An arginine on a surface loop of Hsp15, a heat shock protein from Alphaproteobacteria, marked this site. In the starting antibody Fv, two acidic heavy-chain residues paired with it, while nonpolar side chains lay along the target's neighbouring strands and the light chain met the end of a helix. All structures and outcomes here were computed rather than measured, and the predictions may be mistaken.

Target sequence: MDKWLWQARFFKTRSLAARQVSAGHVRVNATKITKASTQISPGDVLTFPQGNTIRVVKIDALAKRRGPAPEAQTLYIDMTPEAAPQSPRVGPRPTKKDRRDLDAFRED

Starting design: VH: QVQLQQSGAEVMKPGASVKISCKGTGYDFLADFIEWVKQRPGHGLERIGEIMPLLGMINYNEKFRGKATFTADKSSKTAYMQLSSLTSEDSAVYYCARLDNVEPGDAYWGQGTSVTVSS VL: DVLMTQTPLSLPVSLGDQASISCRSSQSSLEDDGINFLEWYLQKPGQSPKLLIYKASNRASGVPDRFSGSGSGTDFTLKISRVEAEDLGVYYCFQKLESVDTFGGGTKLEIK

The two are predicted to dock like this:
Amino acid sequence: MDKWLWQARFFKTRSLAARQVSAGHVRVNATKITKASTQISPGDVLTFPQGNTIRVVKIDALAKRRGPAPEAQTLYIDMTPEAAPQSPRVGPRPTKKDRRDLDAFRED
Amino acid sequence: QVQLQQSGAEVMKPGASVKISCKGTGYDFLADFIEWVKQRPGHGLERIGEIMPLLGMINYNEKFRGKATFTADKSSKTAYMQLSSLTSEDSAVYYCARLDNVEPGDAYWGQGTSVTVSS
Amino acid sequence: DVLMTQTPLSLPVSLGDQASISCRSSQSSLEDDGINFLEWYLQKPGQSPKLLIYKASNRASGVPDRFSGSGSGTDFTLKISRVEAEDLGVYYCFQKLESVDTFGGGTKLEIK
Repeated sequence: MDKWLWQARFFKTRSLAARQVSAGHVRVNATKITKASTQISPGDVLTFPQGNTIRVVKIDALAKRRGPAPEAQTLYIDMTPEAAPQSPRVGPRPTKKDRRDLDAFRED
Repeated sequence: QVQLQQSGAEVMKPGASVKISCKGTGYDFLADFIEWVKQRPGHGLERIGEIMPLLGMINYNEKFRGKATFTADKSSKTAYMQLSSLTSEDSAVYYCARLDNVEPGDAYWGQGTSVTVSS
Repeated sequence: DVLMTQTPLSLPVSLGDQASISCRSSQSSLEDDGINFLEWYLQKPGQSPKLLIYKASNRASGVPDRFSGSGSGTDFTLKISRVEAEDLGVYYCFQKLESVDTFGGGTKLEIK
């Protein structure tokens, strides 16, 4: 359970995913679960809080690794009523200084 | 504001059916599980079961299987409980509530719906 | 089936007294991480129940610090350090175990 939530990029770390499960905030189908190692399978529906929303996702596949966001999104069908799997990111445009700082941080 | 608004009081005859509504506003009503709770006069609170309105996922207390039926209307954000084959033992106040997956301090209850079954 | 037993059934007190209410479950509320999924509710006359305590000992938002919960496993206690008039009503414990969520029978707090 915790590994899959991390691989699907719902949580930044596996430990954070494990804590959410252990806190009693996650359901597999209708059943509340607290064991972070609970087995899950394709077809299971997970319900859990993420930020200000309740996520509802159907597992489509188990992951081999934690890939980039587009790969992670292939692992599930997002059934959350008012959100796509990834909302469009709308924020302040970076200034020229911000872009230079970001580019200097990158090792290309 | 989180609000659970229930339908009004009902007076019913034995053997009839009744349908109680619960409309949720101010949070993710459709994605969250809604509990149904019975309170008879002189008795305590008794959990009937729960439904997730978005997908219709349901968990009944076995004591109420066959007595209570949960449904939901996604477009109106309204959950329903139907009670069948009414008897005097079904006379109670019925609550809908958000009792599960609640952040600390965030349990919410409807105002209750009184059902009276009289011969 | 889980049996939740509250004692006493009725608790008459004077204002300013300490009150203590017990809840016992036939099954442990303790989960793998040592978390007890037990809650306390107060239902005032003519009102819906209100959450006081969750996870056995945590006060819900807006609940005065004169309310405290304790206990683990099968035995739980709610204490009110100084009873006030607005504390009148029926107190329920509520155990959350997977698909078997069960209320206690209630304890009526009454002013003498």

Residues are numbered sequentially along each chain, not by an antibody convention. The arginine was target R27.

## Heavy-chain G26S/N101M

Heavy-chain G26S/N101M was predicted to make the antibody bind better, and both swaps were kept. Position 26, in CDR-H1, had no lasting target contact either way. In CDR-H3, N101 had only grazed target G24 and H25, whereas methionine lay against target I54. That nonpolar pairing plausibly outweighed hydrogen bonds lost elsewhere, though the two swaps were not separated.

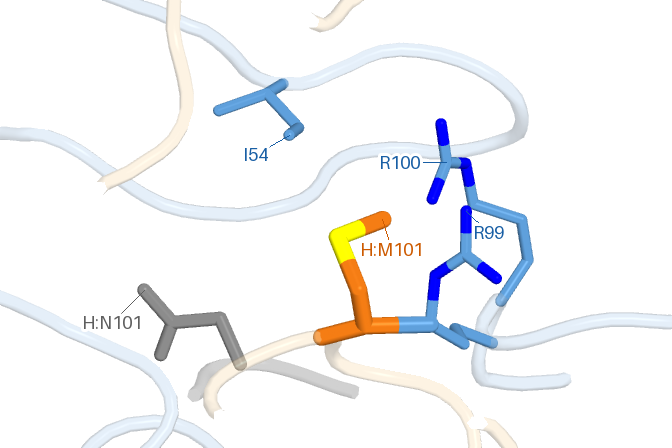
Heavy-chain N101M with target I54, R99 and R100, showing the old side chain in gray, the new one in orange and the target's residues in blue. The close-ups each come from a single predicted structure, whose polar contacts are dashed; the text goes by what most predictions agree on, which may be fewer bonds.

## Heavy-chain D106M

Against the best design so far, the heavy-chain D106M mutant was modelled as binding far more weakly. Neither side chain at this CDR-H3 position held onto the target, yet heavy-chain D100 lost its salt bridges to target R27 and K32. The aspartate may have supported the loop conformation that positioned D100.

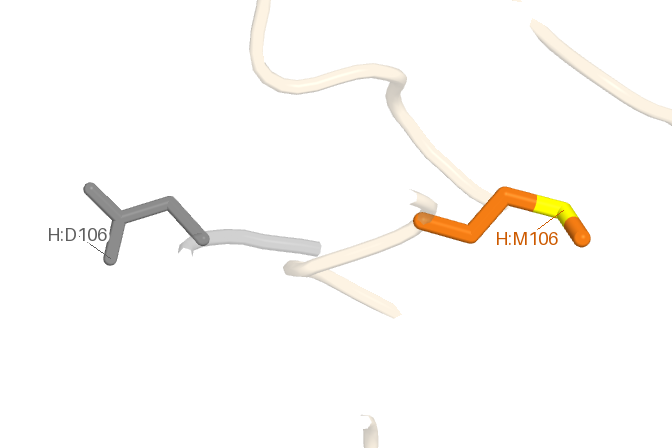
Heavy-chain D106M, with no target residue near enough to be drawn.

## Heavy-chain F33D

Heavy-chain F33D was computed to be far worse than the best design so far. The CDR-H1 phenylalanine had rested against target R27 and A30, and the mutant could not be docked reliably. An acid might seem a natural partner for arginine, but R27 already had acidic partners and probably needed the ring's broad surface here.

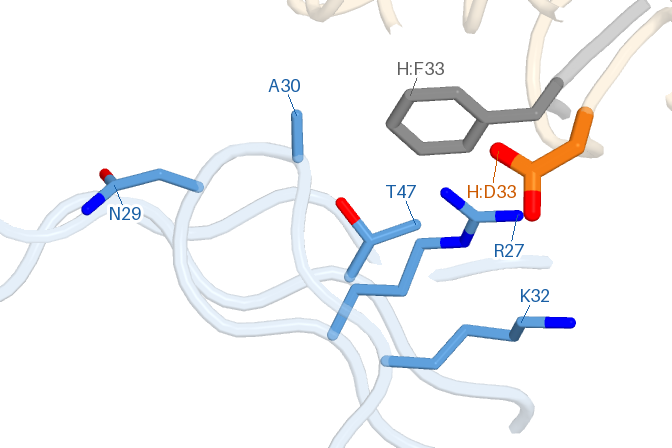
Heavy-chain F33D laid onto the earlier pose, with target R27, N29, A30, K32 and T47.

## Heavy-chain L54I/D106H

For heavy-chain L54I/D106H, the prediction was a severe impairment. L54, in CDR-H2, had touched target V56 and P81, while D106 had no stable contact. The mutant's placement was too uncertain to interpret. Since replacing D106 had already been costly alone, isoleucine could not be blamed with confidence.

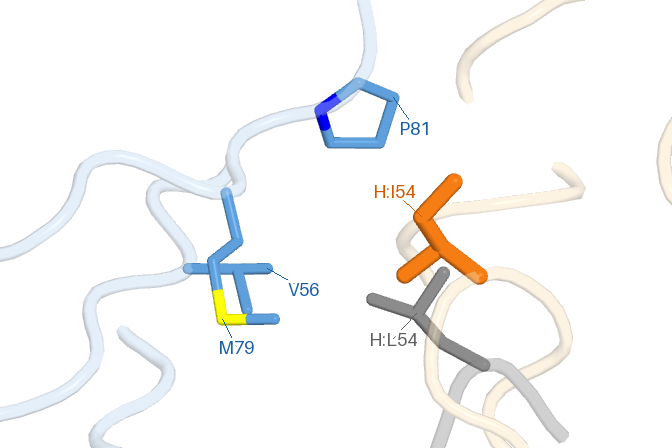
Heavy-chain L54I with target V56, M79 and P81.

## Light-chain E31N

Light-chain E31N was expected to improve binding and was carried forward. The CDR-L1 glutamate had hydrogen-bonded to target T34; asparagine instead bonded to the backbone of target S22, in the helix. Light-chain D33 regained its bond to S22, and light-chain F37 its contact with T34. A shorter, neutral side chain able to donate a hydrogen bond apparently seated this acidic loop better.

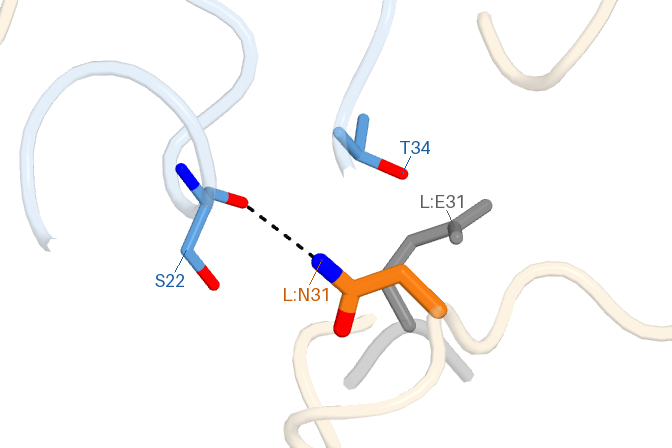
Light-chain E31N with target S22 and T34.

## Heavy-chain D28P

The heavy-chain D28P mutant and the best design so far were predicted to bind about equally, and the swap was not kept. Proline touched target I54 just as aspartate had, while the pose moved and heavy-chain Y27 met target T53. This CDR-H1 contact seemed not to need a charge.

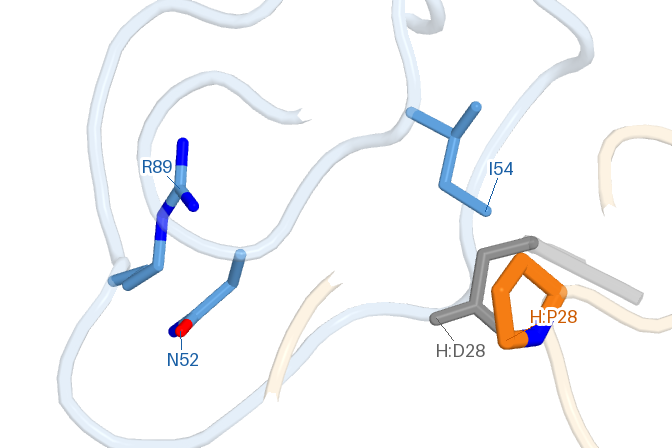
Heavy-chain D28P with target N52, I54 and R89.

## Heavy-chain L55S, light-chain K96R

Heavy-chain L55S with light-chain K96R came out far worse in the modelling, with an altered pose. Serine gave up the CDR-H2 leucine's nonpolar contacts with target V45 and M79. In CDR-L3, the lysine had sat near the like charge of target K32, and arginine approached both K32 and R27. Lost burial, added repulsion or both could have been responsible.

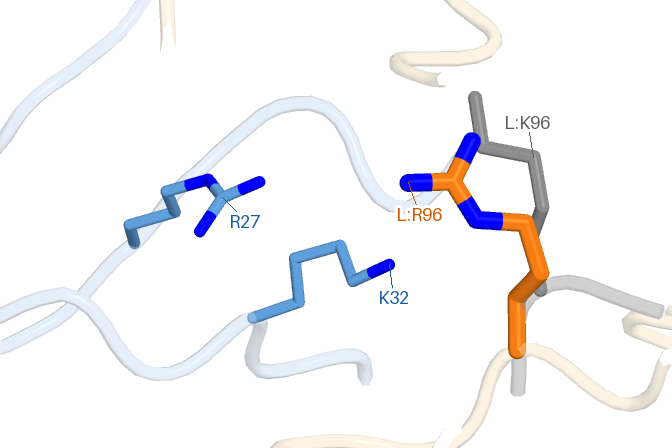
Light-chain K96R with target R27 and K32.

## Heavy-chain M52F

Heavy-chain M52F registered as a large predicted impairment. Phenylalanine kept the CDR-H2 methionine's contact with target V56 and added target T47, but heavy-chain L54 lost target P81. The rigid ring probably displaced its neighbour where flexible methionine had fitted, so touching more of the target did not help.

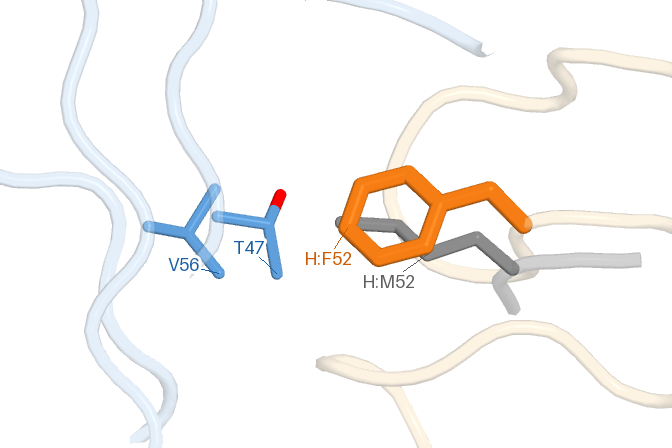
Heavy-chain M52F with target T47 and V56.

## Heavy-chain S26P, light-chain F37W

Heavy-chain S26P with light-chain F37W was predicted to make binding much worse. Position 26 stayed off the target, and tryptophan in CDR-L1 covered the same target A23, G24 and T34 as phenylalanine. The pose shifted, and heavy-chain D32 left target I54. Proline's backbone constraint or the larger ring may have caused this, but the contacts did not say which.

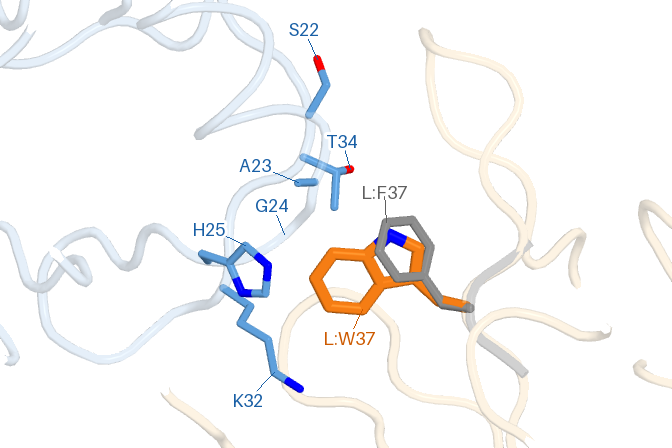
Light-chain F37W with target S22, A23, G24, H25, K32 and T34.

## Light-chain K96S

Beside the best design so far, the light-chain K96S mutant was modelled as binding tighter, and it became the new reference. The swap removed the positive charge near target K32, and the serine's backbone hydrogen-bonded to that residue. Light-chain I35 also reached target S22. Relieving the repulsion apparently outweighed the loss of the salt bridge between light-chain D101 and K32.

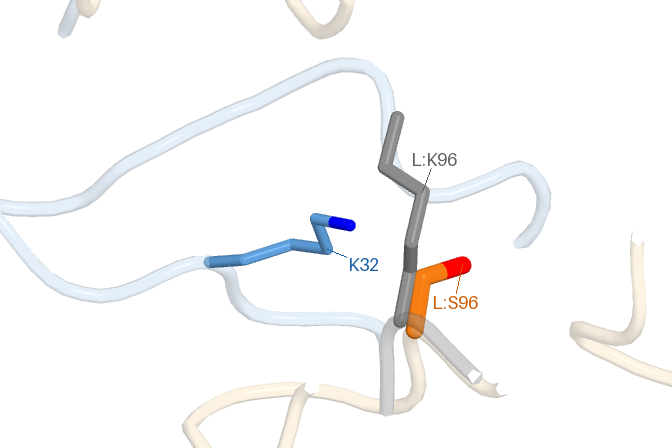
Light-chain K96S with target K32.

## Heavy-chain A31W

Heavy-chain A31W was computed as far worse than the best design so far. The CDR-H1 alanine had nestled against target I54 and P81; tryptophan kept I54 but traded P81 for A84. As the pose shifted, heavy-chain Y27 lost target P81 and E82, and heavy-chain D28 lost I54. The indole probably wedged the loop away.

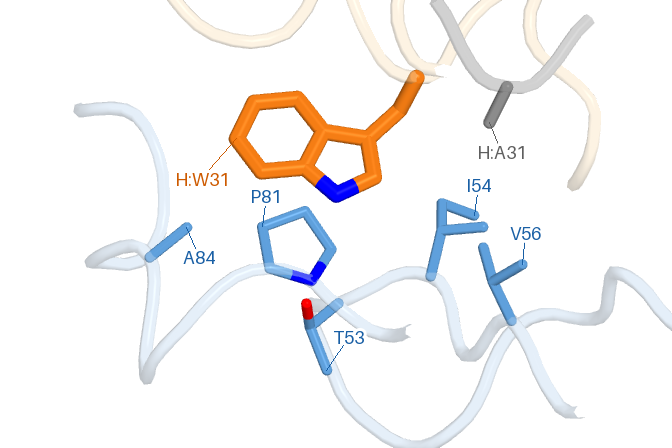
Heavy-chain A31W with target T53, I54, V56, P81 and A84.

## Heavy-chain A31T

Heavy-chain A31T was a probable impairment of binding. Threonine retained target I54 and P81 and added V56, yet the pose moved and heavy-chain Y27 and D28 lost the same contacts as with tryptophan. Even a small branched side chain seemed too much for this space, although its predicted cost was smaller.

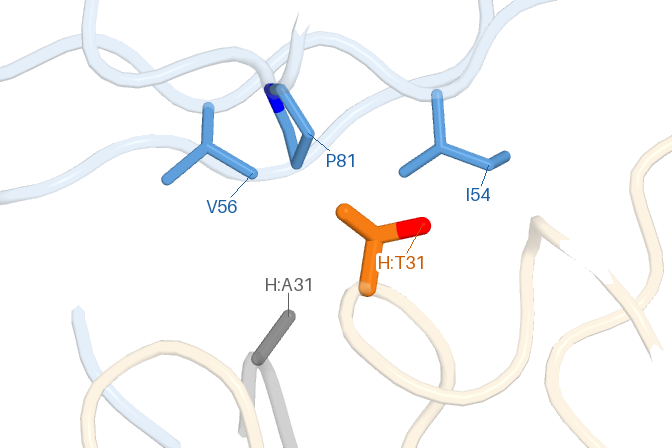
Heavy-chain A31T with target I54, V56 and P81.

## Heavy-chain M101E

Heavy-chain M101E was expected to make the antibody bind worse. Methionine had by now settled against target R27, T47, F48 and I54, whereas glutamate only brushed target P49 and K97. A carboxylate is costly to bury, so this largely nonpolar patch probably suited methionine better, consistent with the sparse contacts of the original asparagine.

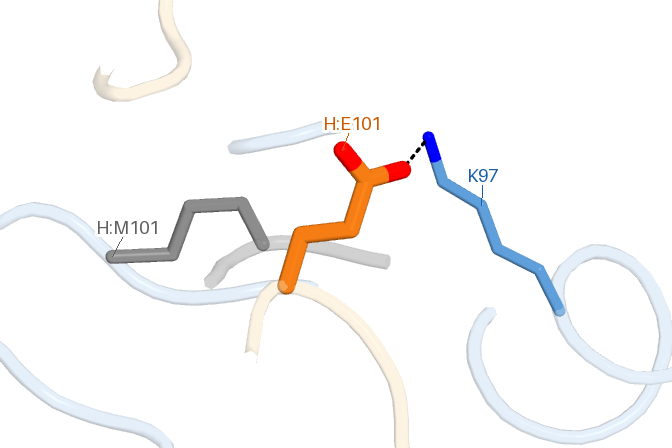
Heavy-chain M101E with target K97.

## Heavy-chain M52F/V102W

Relative to the best design so far, the heavy-chain M52F/V102W mutant was predicted to bind far more weakly. F52 again touched target T47 and V56, and tryptophan reached target P49 and I54 from a CDR-H3 position where valine had no lasting contact. The pose changed, and heavy-chain N59 lost its hydrogen bond to the backbone of target A30. The added ring did not rescue M52F.

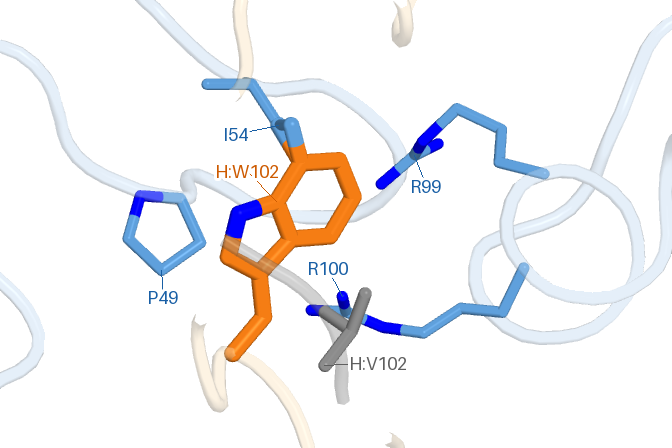
Heavy-chain V102W with target P49, I54, R99 and R100.

## Heavy-chain S26G/V102W

Heavy-chain S26G/V102W was modelled as worse than the best design so far. Position 26 remained out of contact, while W102 lay on target P49 and I54 and made a backbone hydrogen bond to target H25. In the shifted pose, heavy-chain E35 lost its salt bridge to target R27, and heavy-chain Y27 left target P81 and E82. Those losses may have outweighed the gains, with neither swap isolated as the cause.

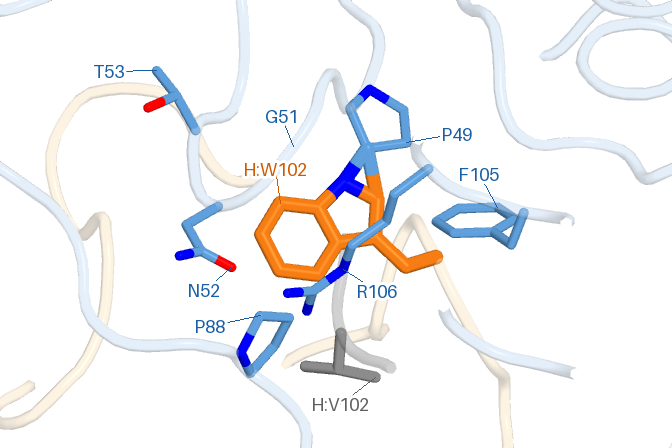
Heavy-chain V102W with target P49, G51, N52 and T53 among the residues drawn.

## Light-chain L97Y

For light-chain L97Y, the modelling pointed to impaired binding. Tyrosine turned the CDR-L3 leucine's glancing touch on target T34 into a firm contact. However, heavy-chain F33 lost target T47, and heavy-chain M101 lost both T47 and R27. A gain at the edge seemingly loosened the centre.

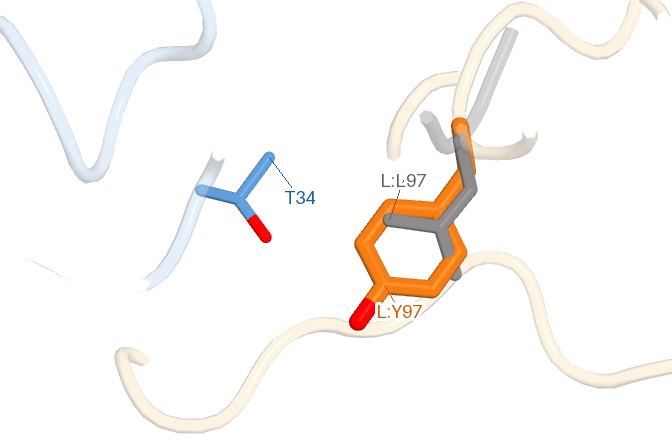
Light-chain L97Y with target T34.

## Heavy-chain A31T/V102W

Heavy-chain A31T/V102W was predicted to worsen binding. T31 again added target V56, and W102 spread across target H25, T47, P49 and I54. The pose shifted, with heavy-chain D28 and D32 leaving I54 and heavy-chain L55 leaving target V45. As with A31T alone, new contacts came at the expense of established ones.

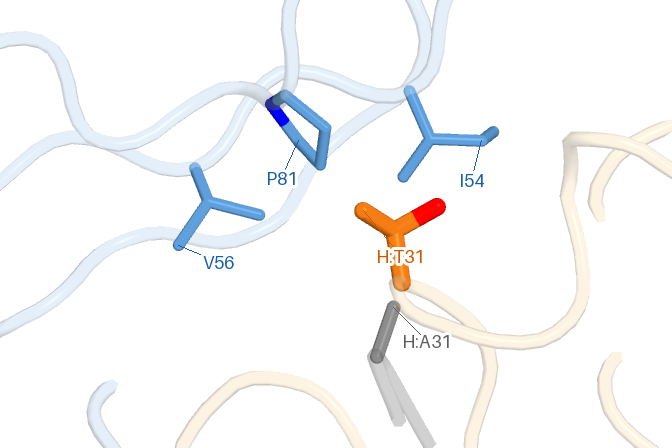
Heavy-chain A31T with target I54, V56 and P81.

## Heavy-chain Y27F/R98V

The heavy-chain Y27F/R98V mutant was computed to bind more weakly than the best design so far. Phenylalanine preserved the CDR-H1 tyrosine's contacts with target P81, E82 and A83, while valine lost the arginine's faint touch on target I54. The pose moved, and heavy-chain E35 and D100 both lost their salt bridges to target R27. R98 may have braced the base of CDR-H3, though the swaps were not tested apart.

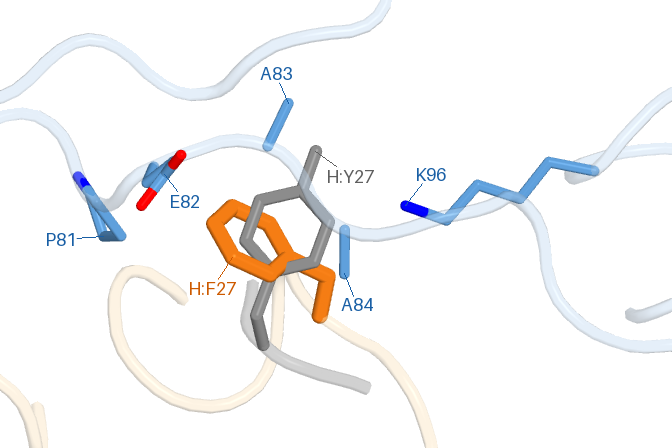
Heavy-chain Y27F with target P81, E82, A83, A84 and K96.

## The overall best design

The best design combined heavy-chain G26S/N101M with light-chain E31N/K96S. It was predicted to bind far better than the start, with a confidently modelled interface.

Final design: VH: QVQLQQSGAEVMKPGASVKISCKGTSYDFLADFIEWVKQRPGHGLERIGEIMPLLGMINYNEKFRGKATFTADKSSKTAYMQLSSLTSEDSAVYYCARLDMVEPGDAYWGQGTSVTVSS VL: DVLMTQTPLSLPVSLGDQASISCRSSQSSLNDDGINFLEWYLQKPGQSPKLLIYKASNRASGVPDRFSGSGSGTDFTLKISRVEAEDLGVYYCFQSLESVDTFGGGTKLEIK

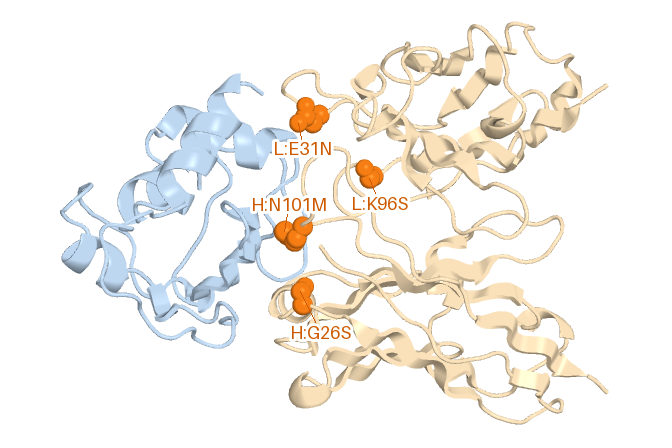
The whole final complex, with the target in pale blue, the binder in pale orange and the side chains that differ from the start as orange spheres.

## What the target wanted

The predictions favoured acids around target R27, supplied by heavy-chain E35, E50 and D100, with D100 also pairing with target K32. Beside them, they favoured an aromatic ring at heavy-chain 33 and a small, neutral side chain at light-chain 96 instead of a positive charge. At target S22, a neutral hydrogen-bonding amide suited light-chain 31.

Along the target's strands, the models preferred closely fitted nonpolar residues: methionines at heavy-chain 52 and 101 and alanine at heavy-chain 31. The leucines at heavy-chain 54 and 55 covered target V45, V56, M79 and P81, although neither was varied alone.

The predictions argued against extra bulk at heavy-chain 31 and 52 or light-chain 97, against acids at heavy-chain 33 and 101, and against replacing heavy-chain D106, despite its lack of target contact. No mutant carrying heavy-chain V102W came out ahead. New contacts were seldom favoured when they disturbed the existing hold on target R27, I54 and P81.